Tuning a minibinder against an EfeO-type cupredoxin-like domain

The surface this binder covers is a patch of strands and loops where oily side chains mingle with charged ones. It belongs to an EfeO-type cupredoxin-like domain-containing protein from a Chloroflexota bacterium. The binder has 82 residues and three helices. All structures and outcomes here are computed predictions about the interface, and none is a measurement.

Target: MIVPTSMGRRPVTPPRSPVHLFRTAALVAALALAGCSGPGASQQPTTTTLHLSEYKITPAQLSLDAGIYTFTAINDGTINHAVVLTGNGVEGHTKDLAFGPGHSEGFTVTLKPGTYQFFCPVDGHRGLGMQGTLVVH

Starting binder: SRRKIKRDLRKVKKELRKLIKQNKNGNYSKEIKRKVRKLAKETKALIKEVEENIDDGPDADLEALIDEIKDLIIKIMILLSQ

Backbone model:
């Protein structure tokens, strides 16, 4: 008799980051359905744009109120870049590890009051000055 | 698509090899080097799972594994950006 060797397969749904991926899309869909009564607290993300070049992120200093934000990173440079936002227990990043000139990528995060850092994680670009500070009130 | 999954798999493998080399050769603290090696081991295990299922796994399951691999690689990038 041949015994099937199915050992070694893992579930493909690791628990490390399901909250970031899973719930943002659902919130956006719910907001689209509830548009008939002017919502007092915005459940739609506010869009904030970051411009990437060698080697800076513009603006390098941001001040925002607490809320749900979509950060859109636009690569205005000549080489690949990406964006990570981290701080205050929050982490967000552009989908690819790096994306090329003329492309844009985004991510959505819920921001609490506090201080955050955002930077390009590619090839030591952070050390060349490709970073910024976000203060959330 | 399965073509995009295979392309992303090649990209994450290349990036992980680069980061492992950077950690080995770089002047990082002992604690950072240890954390990076641990994350790299976890990332390699997920890469192996993608490779084992690349022919017969559902695209959605493989895409979720790739997304987790990217998240782990970004954690390594953050540690080496200090």
């Amino acid at each position: 008799m041949i015994v099937p060797t199915s050992m070694g397969r893992r579930p493909v749904t690791p628990p490390r980051s399901p909250v970031h991926l899973f719930r943002t899309a659902a919130l956006v869909a719910a907001l689209a359905l509830a548009g008939c009564s002017g919502p007092g607290a915005s459940q739609q993300p506010t869009t904030t744009t970051l411009h990437l070049s060698e080697y800076k992120i513009t603006p390098a200093q941001l001040s925002l109120d607490a809320g749900i934000y979509t950060f859109t990173a636009i690569n205005d440079g000549t080489i690949n870049h990406a964006v990570v936002l981290t701080g205050n227990g929050v982490e967000g990043h552009t989908k690819d590890l790096a994306f090329g000139p003329g492309h844009s990528e985004g991510f959505t995060v819920t921001l609490k009051p506090g201080t955050y850092q955002f930077f390009c994680p590619v090839d030591g670009h952070r050390g060349l000055g490709m970073q910024g500070t976000l203060v959330v009130h | 698509s399965r073509r995009k999954i295979k392309r992303d798999l090649r990209k994450v493998k290349k990036e992980l090899r680069k980061l492992i080399k950077q950690n080995k050769n770089g002047n990082y603290s002992k604690e950072i080097k240890r954390k990076v090696r641990k994350l790299a081991k976890e990332t390699k295990a997920l890469i192996k799972e993608v490779e084992e299922n690349i022919d017969d796994g559902p695209d959605a399951d493989l895409e979720a594994l790739i997304d987790e691999i990217k998240d782990l690689i970004i954690k390594i990038m953050i540690l080496l950006s200090q």

Each mutant changes the binder and is compared with the current lead, initially this starting design.

Does I73->R + S81->H give better affinity than the current lead? Prediction: no, far poorer. No reliable pose emerges. I73 rests on the target's L97, and S81 grazes its F119, P121 and R126. A charge against leucine or a bulky ring at 81 could each be responsible.

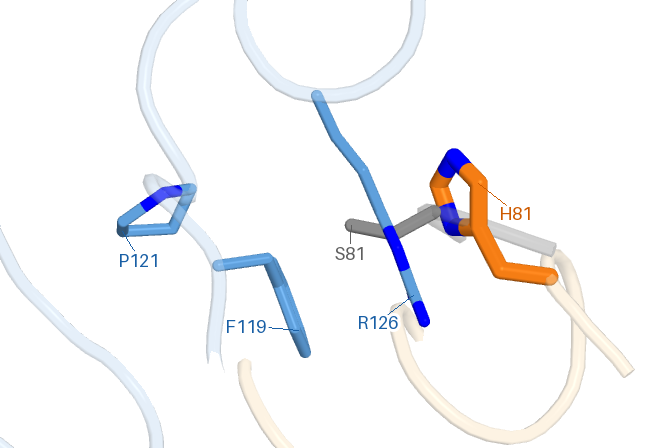
S81->H near the target's F119, P121 and R126, with the old side chain gray, the new one orange and target residues blue. Throughout, dashed lines are the polar contacts of just the one model drawn; some don't hold up in repeat predictions, and the text doesn't count them.

Suppose K18->N + M77->A goes in. Does binding drop? Prediction: yes, steeply, with no dependable pose. In the lead, helix 1's K18 forms a salt bridge with the target's D123, and helix 3's M77 leans on its P121. Asparagine lacks the charge and alanine the reach, so either could matter.

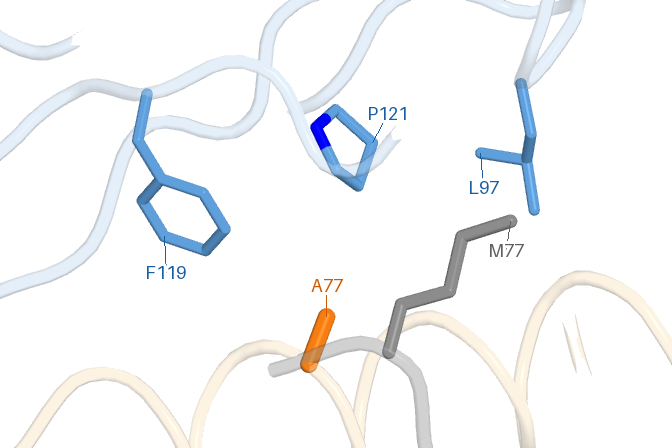
M77->A beside the target's L97, F119 and P121.

Does I74->L + S81->A strengthen or weaken the complex? Prediction: neither, so the lead stays. On helix 3, leucine keeps isoleucine's contact with the target's H93 but loses L97. Near the binder's end, A81 settles against the target's F119 and P121 and makes a backbone hydrogen bond to R126. The pose shifts, costing the binder's D71 and K75 their polar links, so gains and losses may cancel.

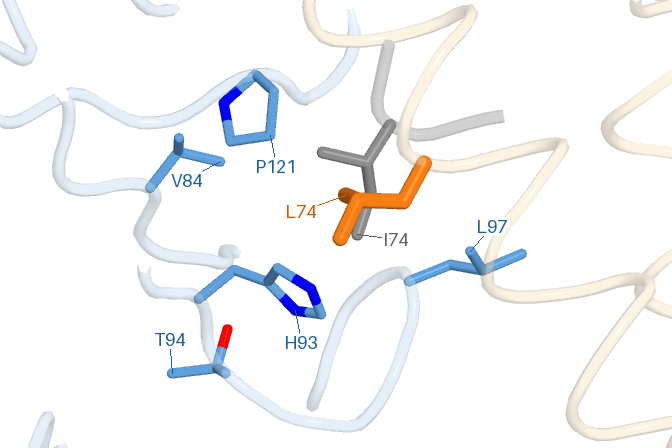
I74->L among the target's V84, H93, T94, L97 and P121.

What does V12->K + D71->L do to the binder's grip? Prediction: it weakens greatly, leaving the pose uncertain. Leucine cannot make D71's hydrogen bond to the target's H93, while lysine brings charge to a helix 1 position that only brushes the target's L97. Their effects cannot be separated.

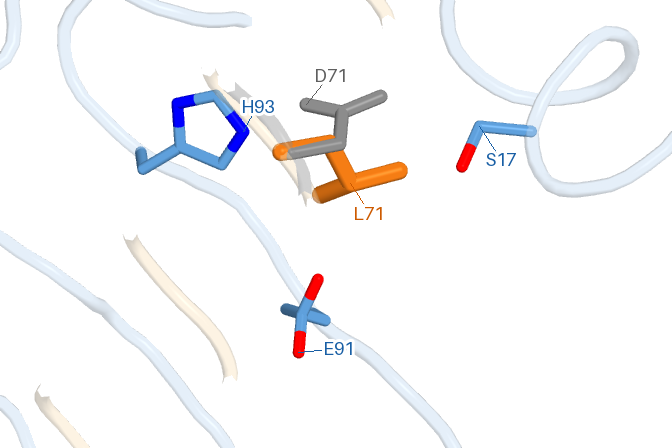
D71->L overlaid on the earlier pose, with the target's S17, E91 and H93.

Does E52->D + I74->V improve affinity? Prediction: yes, and this becomes the lead. Position 52, on helix 2, has no steady target contact either way. V74 keeps the target's H93 and L97 and adds V84. As the binder shifts, its M77 reaches L97 and its K70 hydrogen bonds to the target's K95 backbone, though its E15 leaves L97. The smaller side chain may let helix 3 seat better.

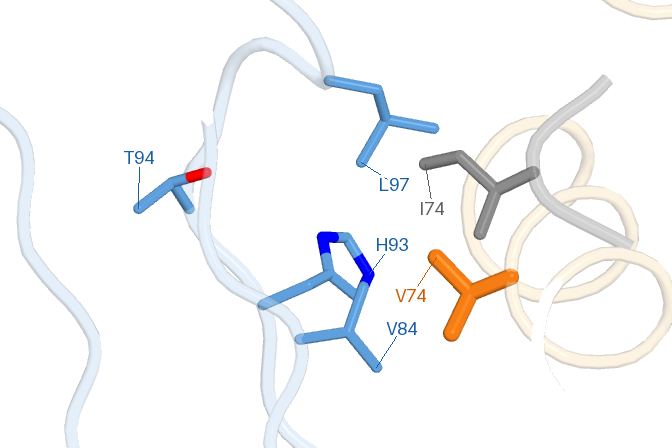
I74->V with the target's V84, H93, T94 and L97.

With E49->Q + K70->Q introduced, does binding fall? Prediction: yes, sharply. Position 49 stays off the interface. On helix 3, glutamine keeps the hydrogen bond to the target's K95 backbone and touches L97, but gives up the salt bridge to D96. The binder's K11 picks up D96, apparently without making up the loss.

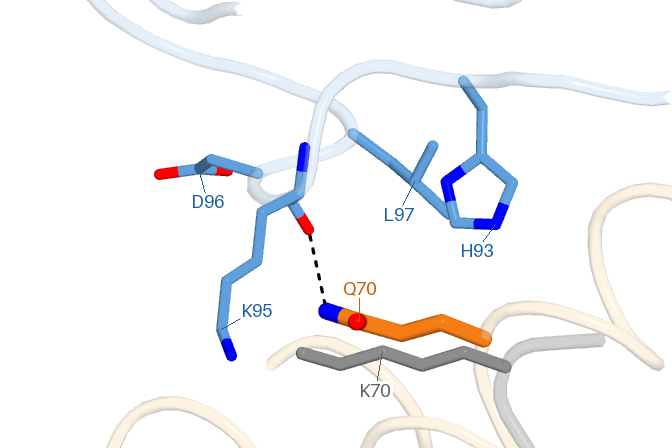
K70->Q near the target's H93, K95, D96 and L97.

Is the complex stronger or weaker with L72->F + M77->L? Prediction: weaker. Neither residue at 72 holds a target contact. L77 keeps the target's P121 but loses L97, suggesting that branched leucine fits less well than flexible methionine, even though the binder's D67 regains a salt bridge with the target's K95.

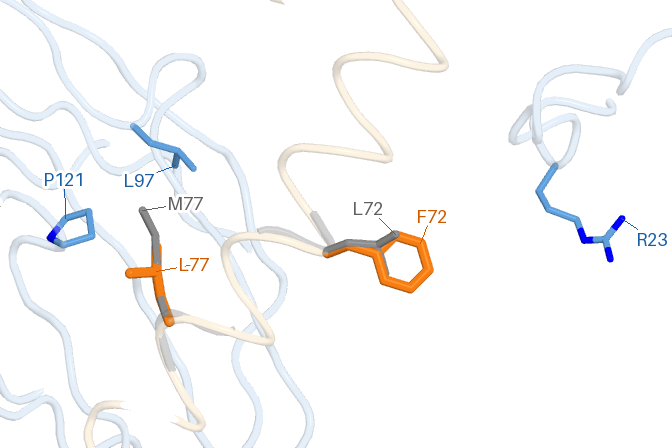
M77->L + L72->F with the target's R23, L97 and P121.

Does D8->H + M77->V tighten or loosen the grip? Prediction: it loosens considerably. Histidine removes a like-charge pairing between helix 1 and the target's D96, which ought to help, but hardly touches the target. V77 keeps the target's P121 and trades L97 for F119. Again, a shorter replacement for methionine may be the problem.

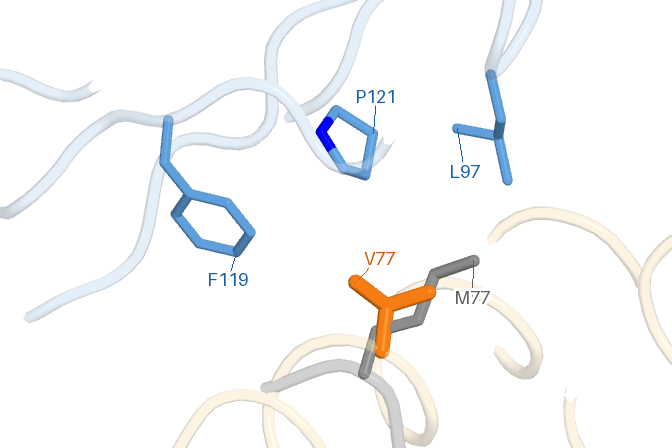
M77->V beside the target's L97, F119 and P121.

Would D61->E + K75->L raise affinity? Prediction: no, it falls a long way. K75, on helix 3, forms a salt bridge with the target's E91, whereas leucine only skims E91 and V19. E61 merely brushes the target's P4. The lost charge pair is a plausible cause, though it is not isolated.

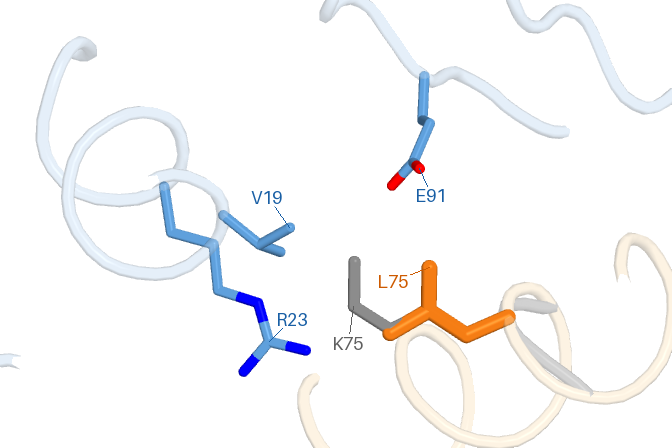
K75->L with the target's V19, R23 and E91, the old binder overlaid on the new pose.

Say we introduce K70->R + Q82->Y. Does binding decline? Prediction: no, it stays about level, and the lead stands. Arginine preserves the salt bridge to the target's D96 and the hydrogen bond to its K95 backbone, and also lies against K95. Terminal position 82 still only grazes the target's R126, while the binder's I78 loses the target's F119.

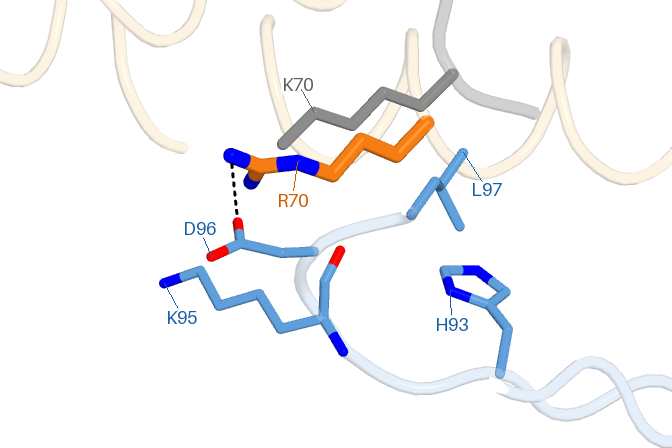
K70->R near the target's H93, K95, D96 and L97.

Does D56->E + L72->K stabilize or destabilize the complex? Prediction: neither, and the lead is unchanged. Loop position 56 and helix position 72 have no lasting target contact before or after, which probably explains the indifference.

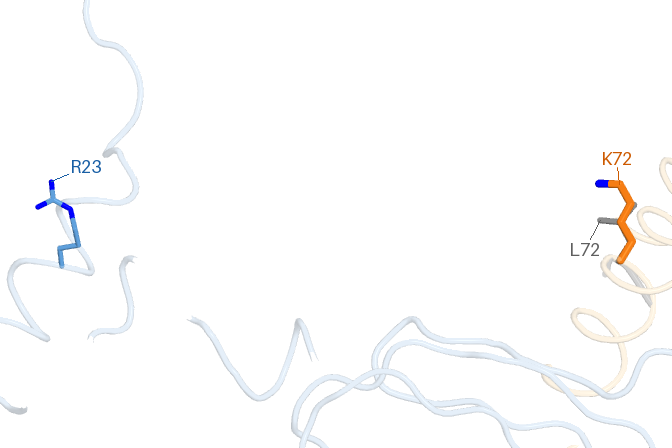
L72->K with the target's R23.

How does the grip respond to A64->F + K70->R? Prediction: it is essentially unchanged, so the lead remains. F64, like alanine, finds no steady partner. R70 again keeps the salt bridge to the target's D96, suggesting that either positive side chain serves here.

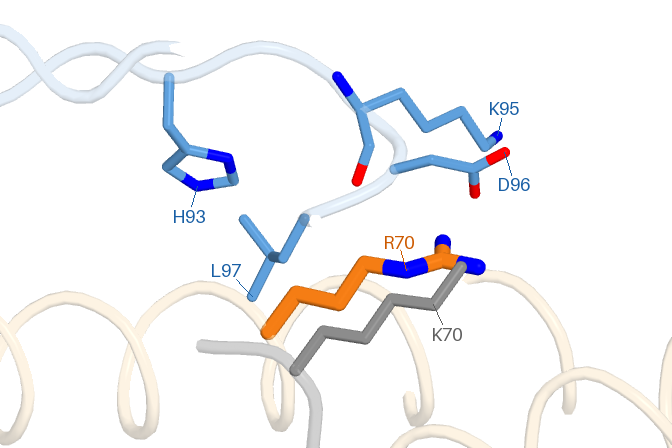
K70->R with the target's H93, K95, D96 and L97.

Does Q22->L + V74->F offer better affinity? Prediction: yes, and it takes over as lead. Position 22 stays off the interface. F74 retains the target's V84, H93 and L97 and extends to D96 and P121, so the ring seems to fill the site more fully. In the shifted pose, the binder's E15 returns to L97, its D67 pairs with the target's K95, and its M77 trades L97 for V122. K70 loses its backbone hydrogen bond, and I78 leaves the target's T86.

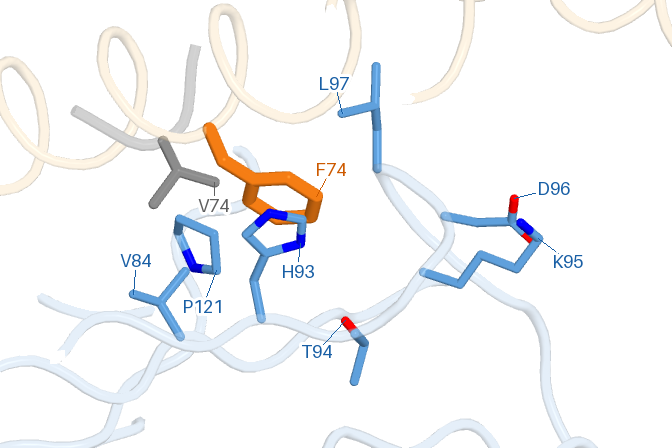
V74->F among the target's V84, H93, T94, K95, D96, L97 and P121.

Assume F74->E + K75->W is made. Does binding drop? Prediction: yes, drastically, and no pose is convincing. Glutamate would put negative charge in a largely oily site near the target's D96, and tryptophan cannot replace lysine's salt bridge with the target's E91. Either could be costly.

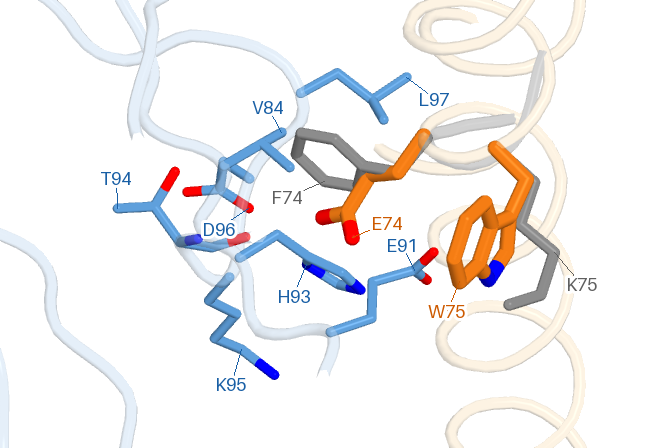
F74->E + K75->W overlaid on the earlier pose, with the target's V84, E91, H93, D96 and L97.

Does F74->L + S81->Y reinforce or weaken the complex? Prediction: it weakens it greatly. L74 holds the target's V84 and H93 but loses D96, L97 and P121. Y81 leaves the target's F119 for G124 and a backbone hydrogen bond to R126. Reduced packing at 74 likely contributes, though tyrosine's bulk may too.

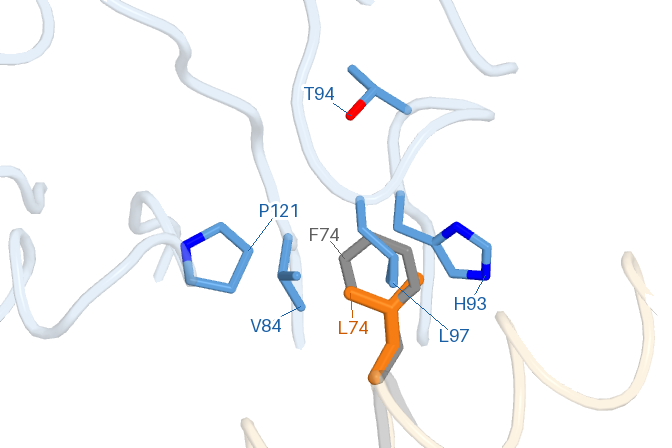
F74->L with the target's V84, H93, T94, L97 and P121, the old binder overlaid on the new pose.

Is the grip firmer or looser with E42->F + F74->V? Prediction: much looser. Position 42, on helix 2, makes no steady contact. Valine gives up the target's D96 and P121, and several neighboring contacts revert to the earlier valine arrangement. This supports the ring's value, although the change at 42 could contribute.

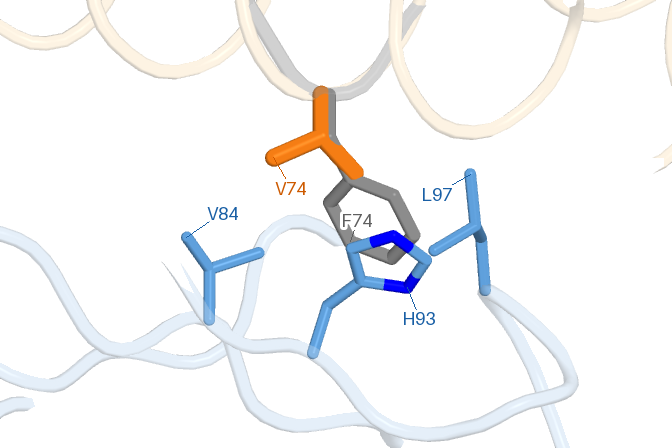
F74->V with the target's V84, H93 and L97, the old binder overlaid on the new pose.

Does D67->E + L72->K bring higher affinity? Prediction: no, about equal, so the lead stays. The longer acid on helix 3 keeps the salt bridge with the target's K95, and K72 stays uninvolved. The binder's I78 regains the target's T86 without evident benefit.

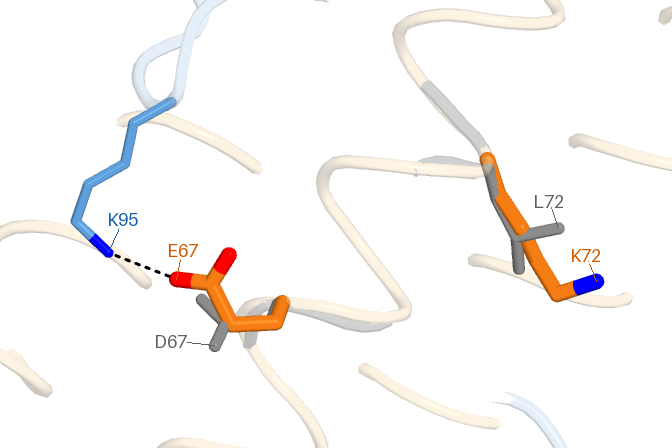
D67->E + L72->K with the target's K95, the old binder overlaid on the new pose.

If E42->W + I78->L goes in, does binding suffer? Prediction: yes, badly. W42 gains contact with the target's S17. On helix 3, L78 keeps the target's F119 but swaps V84 and E91 for T86, and the binder's M77 loses V122. Leucine's different branching may unseat the helix, or tryptophan may pull the pose aside.

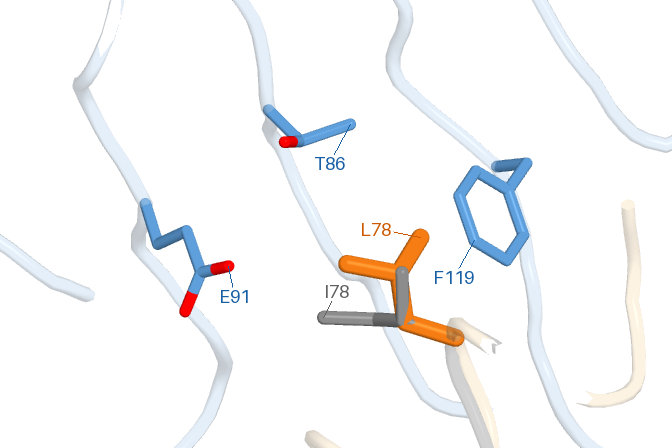
I78->L with the target's T86, E91 and F119, the old binder overlaid on the new pose.

The best design overall carries Q22->L + E52->D + I74->F. It is predicted to bind far better than the start, with a confidently modelled interface.

Final binder: SRRKIKRDLRKVKKELRKLIKLNKNGNYSKEIKRKVRKLAKETKALIKEVEDNIDDGPDADLEALIDEIKDLIFKIMILLSQ

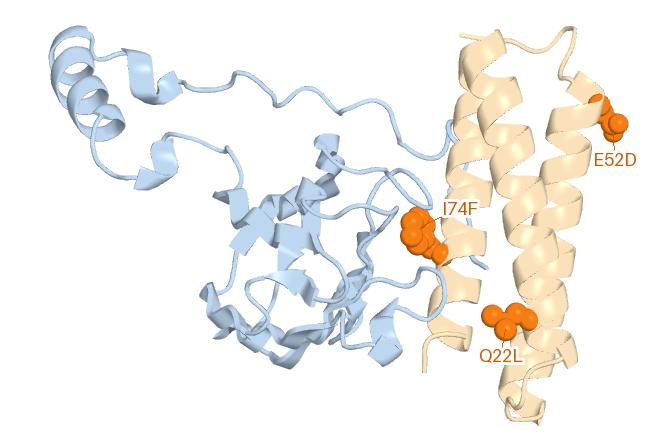
The final complex, with the target pale blue, the binder pale orange and side chains differing from the start as orange spheres.

For this target, the predictions favor a hydrophobic face on helix 3. Its center is phenylalanine at 74, spanning the target's V84, H93, D96, L97 and P121. Shape seems to count as well as size, since valine also fares better than the starting isoleucine. Around it, the favored residues are isoleucine at 73 against the target's L97, methionine at 77 against P121 and V122, and isoleucine at 78 against V84 and F119. Position 81 appears best kept small.

The predictions also favor matching the target's charged rim: lysine or arginine at 70 for D96, lysine at 75 for E91, lysine at 18 for D123, and either acid at 67 for K95. Aspartate at 71 supplies a hydrogen bond to the target's H93. They argue against charge at 73 or 74, shorter side chains at 77, and neutralizing 18, 70 or 75. Because every mutant pairs two changes, these preferences remain inferences.